The target is a helix-turn-helix protein from Oxalobacteraceae, possibly one domain of a longer chain. The binder, an antibody Fv, sits on a patch of helices and loops rich in lysine and arginine. All structures and binding outcomes here are predictions from modeled complexes, not measurements.

Target sequence: MNAEHSIPSTHTTELARLVNCLDELAFAALAGVKLTTLEAWRKRGEGPEYVLLGRSYLYPIAAVQAYIDRRVRKRTSIRAKDQLL

Starting design: VH: QVQLVQSGAEVKKPGASVKVSCKASGYIFTDGSINWVRQAPGQGLEWMGWINPSSGRTNYAQKVQGRVTMTADTSTSTAYMDLRSLRSDDTAVYYCARYNGPFDYDYYYGMAVWGQGTTVTVSS VL: DIVMTQTPLSLSVTPGQPASISCKSSQSLEDSDGTSYLYWYLQKPGQPPQLLIYEASNRASGVPDRFSGSGSGTDFTLKISRVEAEDVGIYYCMQDPDSPSTFGQGTKVEIK

Structure prediction before any mutation:
């Protein structure tokens, strides 16, 4: 009955956004992965940069954006000789 | 092709240091961590640690904590493992390895890409 | 540290016959979603290790279907349905990502 010390998950997600971060749940949803997958990524040194604020893993939106930007595939350039004039 | 190419063999005396390089190509170097694994003659594989080239964060095995420094130079796509205060039982082949999925944003598989290994011999 | 124990440590097999290697972990490798973080590698003579099986039962790209992994929790098995000459080498199980990542002692597979 006395679980009043817990913060609801939607409240934590909203608080994270106020400091320009995604919490674990929001980032997992964006990435389409389970929370256990995110934990494995952190243990392997994989995934976007994050901060441990108290007991919460927070993913700054800027770090998530940088991670996405590094993963944008470069298009193969069309050589000038192959273009129609 | 995704490739890790390591520096050549080294012979060292006890108490010296060795710095092994691991040059990456065929992928974006900052996309994932580089692991270091060693294998003493006639022995099994021993994980030493990883470095994330993007952040510089490291995680070292307890056995080498305090003697190892792992670094990365993103301008040359090269990871380094510096092992200090060498002992004879540091004689091993040192490998760099990385996790690899089919694509950068795919599910990570175990250590699927390995360097060719660097033999370090520590002898008096 | 999670201790990985392989049996047997050495195996001599007639070409075309099956082989089976056991790996036991000192702790469960299973996460809360049922994934077992157990990996199998083959190290052929003079080569670095190559990944065969990830997450207990999945073949890595390019690995022949004669290799199969099974098991969960603490008990795992690698099977080779028909051993070929190119399969000789040392087989390692590994757990990851619990730090430190740890390997079994290796199982040397030879052809009779």
């Amino acid at each position: 009955m006395n679980a009043e010390h817990s913060i609801p998950s939607t409240h934590t997600t909203e608080l994270a956004r106020l400091v320009n971060c995604l919490d674990e749940l929001a980032f997992a949803a964006l990435a389409g992965v389970k929370l256990t997958t995110l934990e494995a990524w952190r243990k392997r040194g994989e995934g976007p940069e994050y901060v441990l604020l108290g007991r919460s893993y927070l993913y700054p939106i800027a770090a998530v954006q940088a991670y996405i930007d590094r993963r944008v595939r470069k298009r193969t350039s069309i050589r000038a000789k192959d273009q129609l004039l | 092709q995704v490739q890790l190419v390591q520096s050549g063999a080294e012979v060292k005396k006890p108490g010296a240091s060795v710095k092994v390089s691991c040059k990456a190509s065929g992928y974006i170097f900052t996309d994932g961590s580089i692991n270091w694994v060693r294998q003493a003659p006639g022995q099994g594989l021993e994980w030493m640690g990883w470095i994330n080239p993007s952040s510089g964060r490291t995680n070292y095995a307890q056995k080498v904590q305090g003697r190892v420094t792992m670094t990365a130079d993103t301008s040359t796509s090269t990871a380094y493992m510096d092992l200090r205060s060498l002992r004879s039982d540091d004689t091993a082949v040192y490998y760099c390895a990385r996790y690899n999925g089919p694509f950068d944003y795919d599910y990570y598989y175990g250590m699927a890409v390995w360097g060719q290994g660097t033999t370090v011999t520590v002898s008096s | 540290d999670i201790v990985m124990t392989q049996t047997p440590l050495s195996l001599s097999v007639t070409p075309g016959q099956p082989a089976s290697i056991s790996c036991k972990s000192s702790q469960s490798l299973e996460d809360s979603d049922g994934t077992s973080y157990l990996y199998w590698y083959l190290q052929k003579p003079g080569q670095p290790p190559q990944l065969l099986i990830y997450e207990a039962s999945n073949r890595a790209s390019g690995v022949p279907d004669r290799f199969s992994g099974s098991g969960s929790g603490t008990d795992f098995t690698l099977k080779i349905s028909r051993v070929e000459a190119e399969d000789v080498g040392i087989y390692y199980c590994m757990q990851d990502p619990d730090s430190p990542s740890t390997f079994g002692q290796g199982t040397k597979v030879e052809i009779k």

Numbering is sequential along each chain. Binder residues are marked VH or VL; unmarked residues are the target's. Each candidate is made from, and compared with, the best design so far, called the reference.

## Candidate 1: VH S55D + VL D96Y

VH Ser55 rests against Glu49, and VL Asp96 forms a salt bridge with Arg44. The candidate comes out far behind in the prediction, with no reliable placement. Setting an acid beside Glu49 and removing the charge partner of Arg44 are both plausible costs.

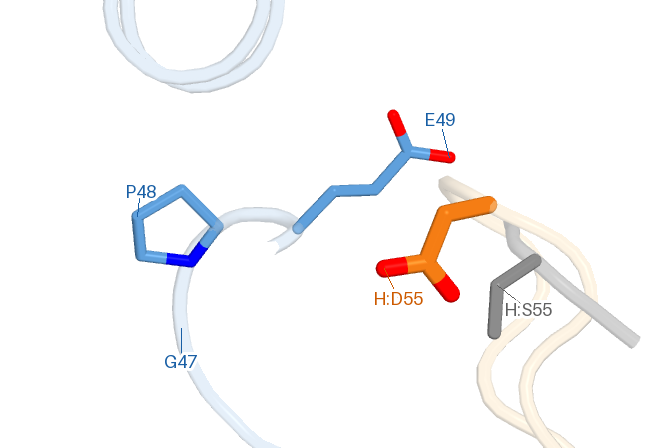
VH S55D near Gly47, Pro48 and Glu49, with the old side chain gray, the new one orange and target residues blue. Here and below, any dashes link polar atoms that lie close in one sampled model; a bond that most other predictions lack is treated as absent in the text.

## Candidate 2: VH S33A + S54Y + Y108L

VH Ser33 hydrogen-bonds to the backbone of Arg44 and Gly45, VH Ser54 grazes Glu49 and Arg70, and VH Tyr108 lies against Trp41. This candidate is predicted to bind more tightly and becomes the reference.

VH Ala33 keeps only the position's backbone bond to Glu46, VH Leu108 brushes Trp41 and Arg44, and VH Arg57 loses Tyr50. VH Tyr54 now lies against Glu49 and Arg70, and its broad ring may outweigh those losses.

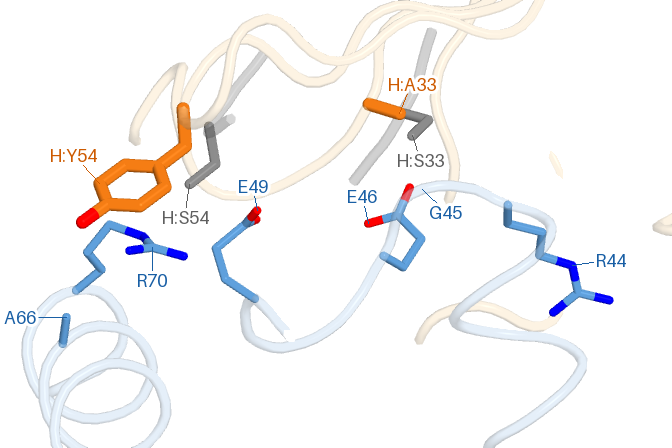
VH S33A + S54Y with Arg44, Gly45, Glu46, Glu49, Ala66 and Arg70.

## Candidate 3: VH Y99N + VL D31L

VH Tyr99 leans on Arg44, while VL Asp31 touches and hydrogen-bonds to Thr36. The pair scores below the reference. VH Asn99 finds a hydrogen bond to Glu46, and VL Leu31 still touches Thr36, but this probably does not repay the lost ring contact and Thr36 bond.

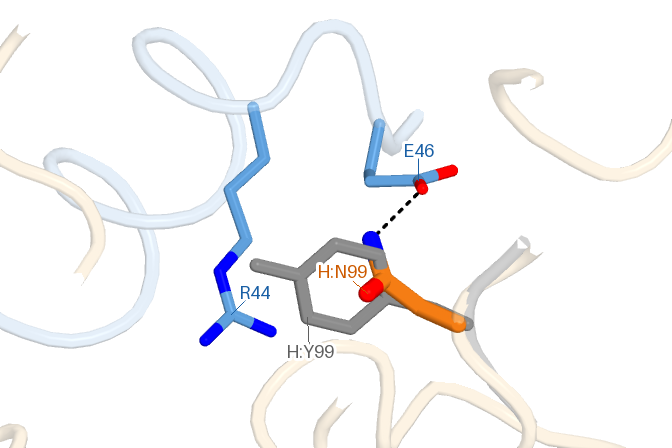
VH Y99N beside Arg44 and Glu46.

## Candidate 4: VH F103Y + VL P97F

VH Phe103 contacts Arg73, and VL Pro97 nestles against Ala40, Lys43 and Arg44. Binding is predicted to be weaker. VH Tyr103 has no lasting contact. VL Phe97 trades proline's close fit for a backbone bond to Lys43, and the salt bridge from VL Asp98 to Lys43 disappears, suggesting a disturbed loop.

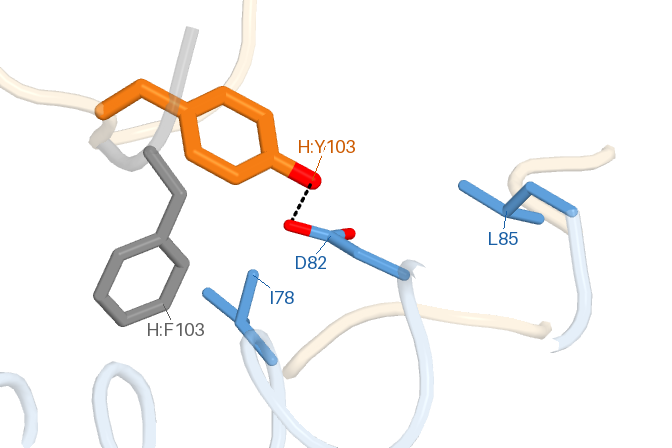
VH F103Y with Ile78, Asp82 and Leu85, the old binder overlaid on the new pose.

## Candidate 5: VH S55T + Y99F

VH Ser55 only grazes Glu49 in the reference, and VH Tyr99 lies against Arg44. These conservative mutations are predicted to be severely damaging, and the model cannot settle on a complex. The tyrosine hydroxyl may matter, or threonine's branch may crowd the loop; the contacts do not say.

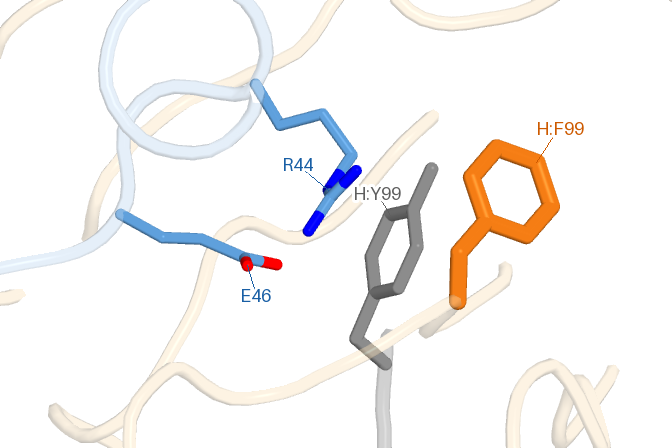
VH Y99F beside Arg44 and Glu46.

## Candidate 6: VH A33Y + VL P97L

VH Ala33 bonds through its backbone to Glu46, and VL Pro97 fits against Ala40, Lys43 and Arg44. By the model, this candidate is far less likely to bind. No dependable pose emerges, perhaps because larger side chains lack room so close to the target.

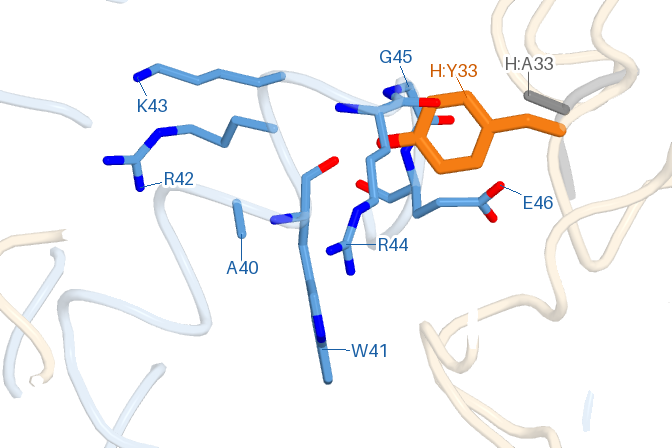
VH A33Y overlaid on the earlier design's pose, with target residues Ala40 through Glu46.

## Candidate 7: VH N52H + R57L + VL D96N

VH Asn52 hydrogen-bonds to the Gly45 backbone. VH Arg57 and VL Asp96 form salt bridges with Glu49 and Arg44, respectively. The candidate scores far below the reference, and its placement is uncertain. Neutral replacements cannot keep those salt bridges, a likely cost, though histidine may also fit poorly.

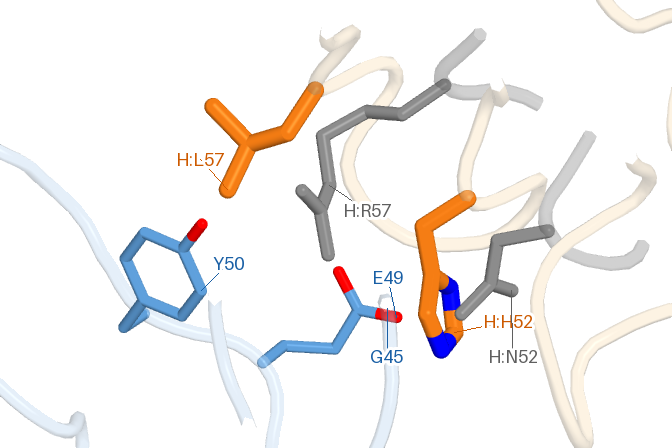
VH N52H + R57L with Gly45, Glu49 and Tyr50.

## Candidate 8: VH Y54H + S55Q

VH Tyr54 lies against Glu49 and Arg70, with VH Ser55 just reaching Glu49. The mutations are predicted to be tolerated, roughly matching the reference, which stays. VH His54 keeps the ring contacts and hydrogen-bonds to both residues, while VH Gln55 remains peripheral. The gain may be offset as VH Arg57 loses its salt bridge and VL Tyr37 leaves Ala40.

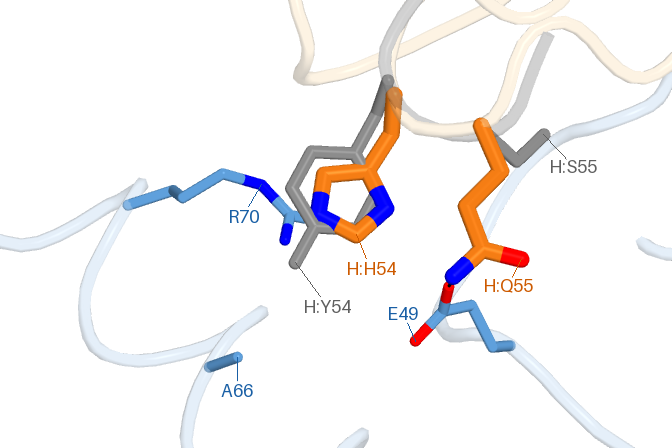
VH Y54H + S55Q with Glu49, Ala66 and Arg70.

## Candidate 9: VH A33T + N52D + A112V

VH Ala33 and VH Asn52 hydrogen-bond to Glu46 and Gly45, respectively; VH Ala112 has no regular target contact. The prediction puts this candidate far behind, without a trustworthy pose. Aspartate cannot donate asparagine's hydrogen bond to a backbone carbonyl, which may explain it, as may crowding by the branched side chains.

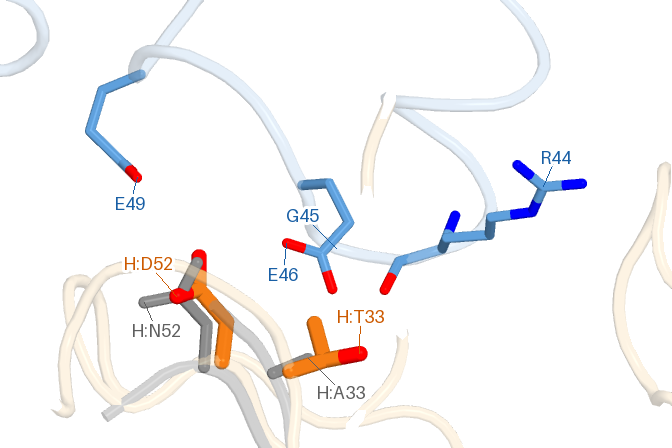
VH A33T + N52D overlaid on the earlier design's pose, with Arg44, Gly45, Glu46 and Glu49.

## Candidate 10: VH W50H + L108H

VH Trp50 covers Lys43, Arg44 and Gly45 and hydrogen-bonds to the Lys43 backbone. VH Leu108 brushes Trp41 and Arg44. Predicted binding is much weaker, and no convincing complex forms. Histidine is probably too small to replace tryptophan's broad face, although either mutation could contribute.

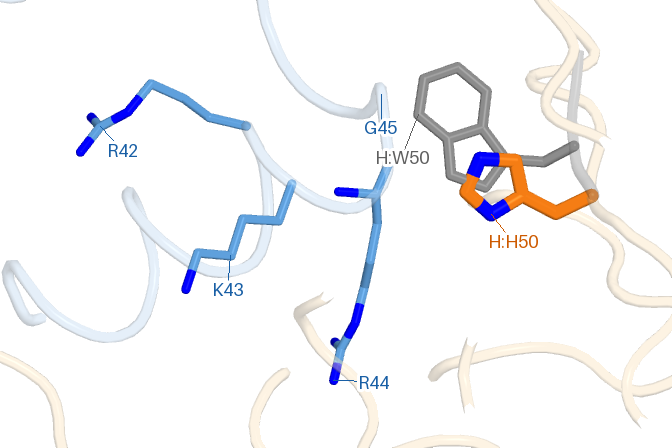
VH W50H with Arg42, Lys43, Arg44 and Gly45.

## Candidate 11: VH D31N + VL S61Q

VH Asp31 touches Arg71 and bonds to it through the backbone; VL Ser61 makes no lasting contact. The candidate comes out behind in the prediction. Contacts at both positions are unchanged and do not explain this, though losing negative charge near Arg71 might.

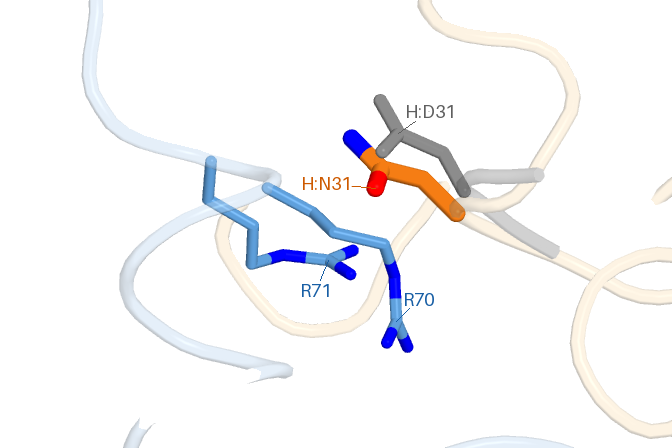
VH D31N beside Arg70 and Arg71.

## Candidate 12: VH I28T + VL S32K

VH Ile28 grazes Arg70, and VL Ser32 grazes Thr36. The pair is predicted to be advantageous and becomes the reference. VH Thr28 still only brushes Arg70, and VL Tyr37 leaves Ala40, but VL Lys32 makes fuller contact with Thr36. Its longer reach may help, as may a more polar residue at the edge of VH.

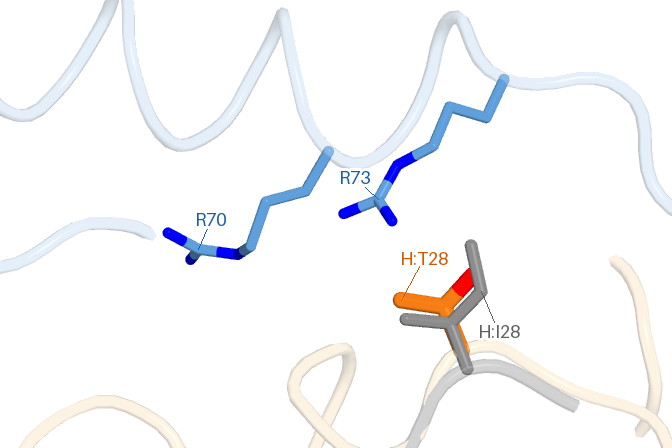
VH I28T near Arg70 and Arg73.

## Candidate 13: VH Y109A + VL P97F

The VH Tyr109 backbone hydrogen-bonds to Arg44, and VL Pro97 sits against Ala40, Lys43 and Arg44. This candidate is less likely to bind, by the model. The pose shifts, VH Ala109 loses touch, and VL Phe97 again swaps close packing for a backbone bond to Lys43. New contacts from VH Tyr107 and VH Leu108 apparently do not compensate.

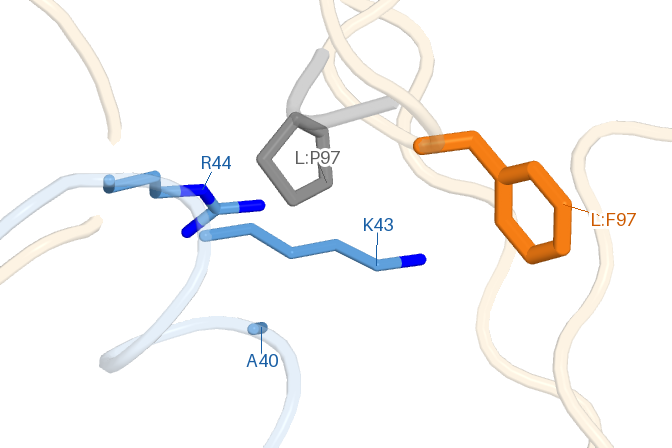
VL P97F with Ala40, Lys43 and Arg44.

## Candidate 14: VH D31A + Y99R + L108F

VH Asp31 makes its backbone bond to Arg71. In this reference, VH Tyr99 contacts Arg44 and Glu46, and VH Leu108 contacts Thr37 and Ala40. The candidate scores below it. In a shifted pose, VH Ala31 only skims the target and VH Phe108 disengages. VH Arg99 gains a salt bridge with Glu46 but sits close to Arg44, where repulsion is likely.

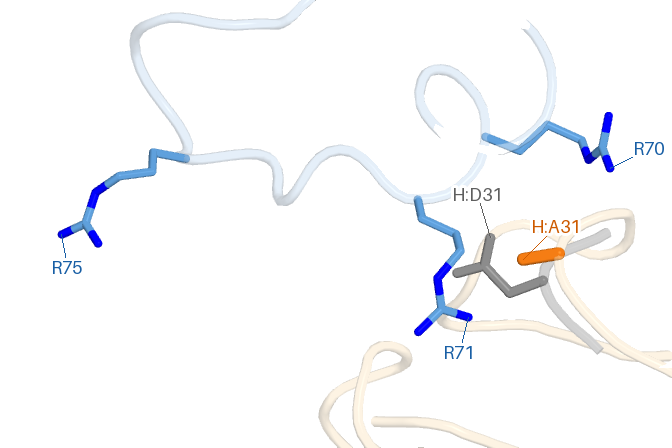
VH D31A near Arg70, Arg71 and Arg75.

## Candidate 15: VH L108N + VL S61L

VH Leu108 rests on Thr37 and Ala40, while VL Ser61 has no regular contact. The model predicts weaker binding. VL Leu61 stays unengaged and VH Asn108 only brushes the target, while VH Tyr99 loses Glu46 and VH Tyr109 its bond to Arg44. Leucine's nonpolar contact may help seat this whole loop.

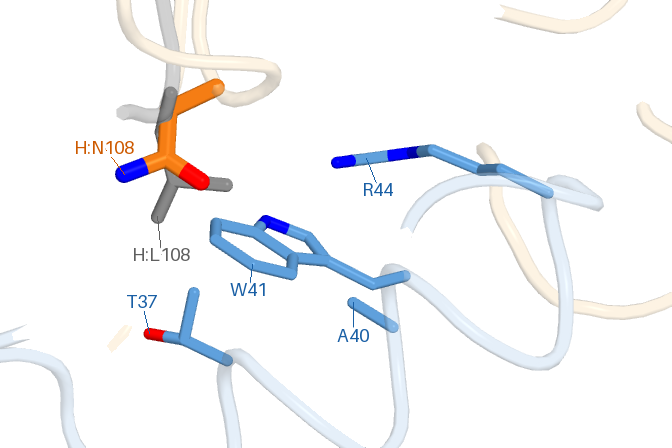
VH L108N with Thr37, Ala40, Trp41 and Arg44.

## Candidate 16: VH D31Y + D104N

VH Asp31 bonds through its backbone to Arg71, and VH Asp104 has no lasting contact in this reference. Together the mutations are predicted to be damaging. The pose moves, VH Tyr31 lies against Arg70 and Arg71 without that bond, and VH Asn104 remains unengaged. Removing acids probably weakens attraction to this basic surface.

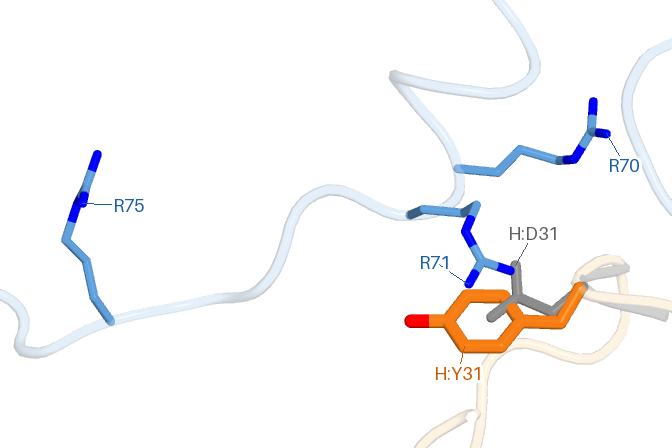
VH D31Y near Arg70, Arg71 and Arg75.

## What this target wants

The best design is candidate 12, carrying VH I28T + S33A + S54Y + Y108L and VL S32K. It comes out far ahead of the start in the prediction, with moderate confidence in its interface.

Final design: VH: QVQLVQSGAEVKKPGASVKVSCKASGYTFTDGAINWVRQAPGQGLEWMGWINPYSGRTNYAQKVQGRVTMTADTSTSTAYMDLRSLRSDDTAVYYCARYNGPFDYDYLYGMAVWGQGTTVTVSS VL: DIVMTQTPLSLSVTPGQPASISCKSSQSLEDKDGTSYLYWYLQKPGQPPQLLIYEASNRASGVPDRFSGSGSGTDFTLKISRVEAEDVGIYYCMQDPDSPSTFGQGTKVEIK

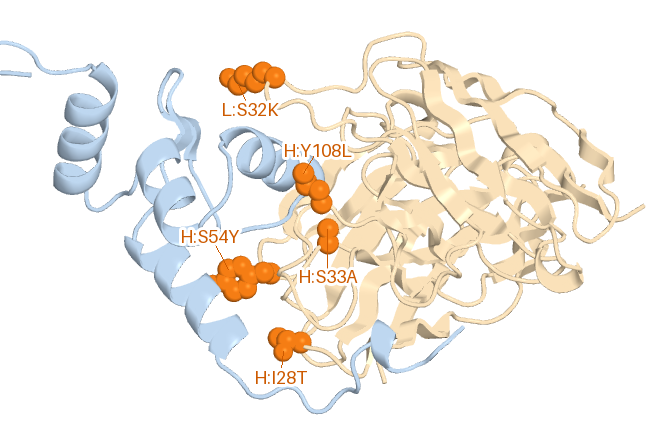
The final complex, with the target pale blue, the binder pale orange and side chains that differ from the start as orange spheres.

Because mutations always come in groups, preferences at single positions are inferences. The predictions favor a close fit around the target's Lys43 to Glu46, with broad aromatics at VH Trp50 and VH Tyr99, a hydrogen-bond donor at VH Asn52, and compact residues at VH Ala33 and VL Pro97. They also favor matched charges: VL Asp96 with Arg44, VL Asp98 with Lys43, VH Arg57 with Glu49, and VH Asp31 near Arg71.

Around this core, the model favors a tyrosine or histidine ring at VH 54, leucine at VH 108, and VH Tyr109 with its backbone bond to Arg44. Near Thr36 it favors the hydrogen-bonding VL Asp31 and VL Asp33, alongside the long VL Lys32. Avoid extra bulk at VH 33 or VL 97, stripping acids that face basic residues, and placing like charges beside Arg44 or Glu49.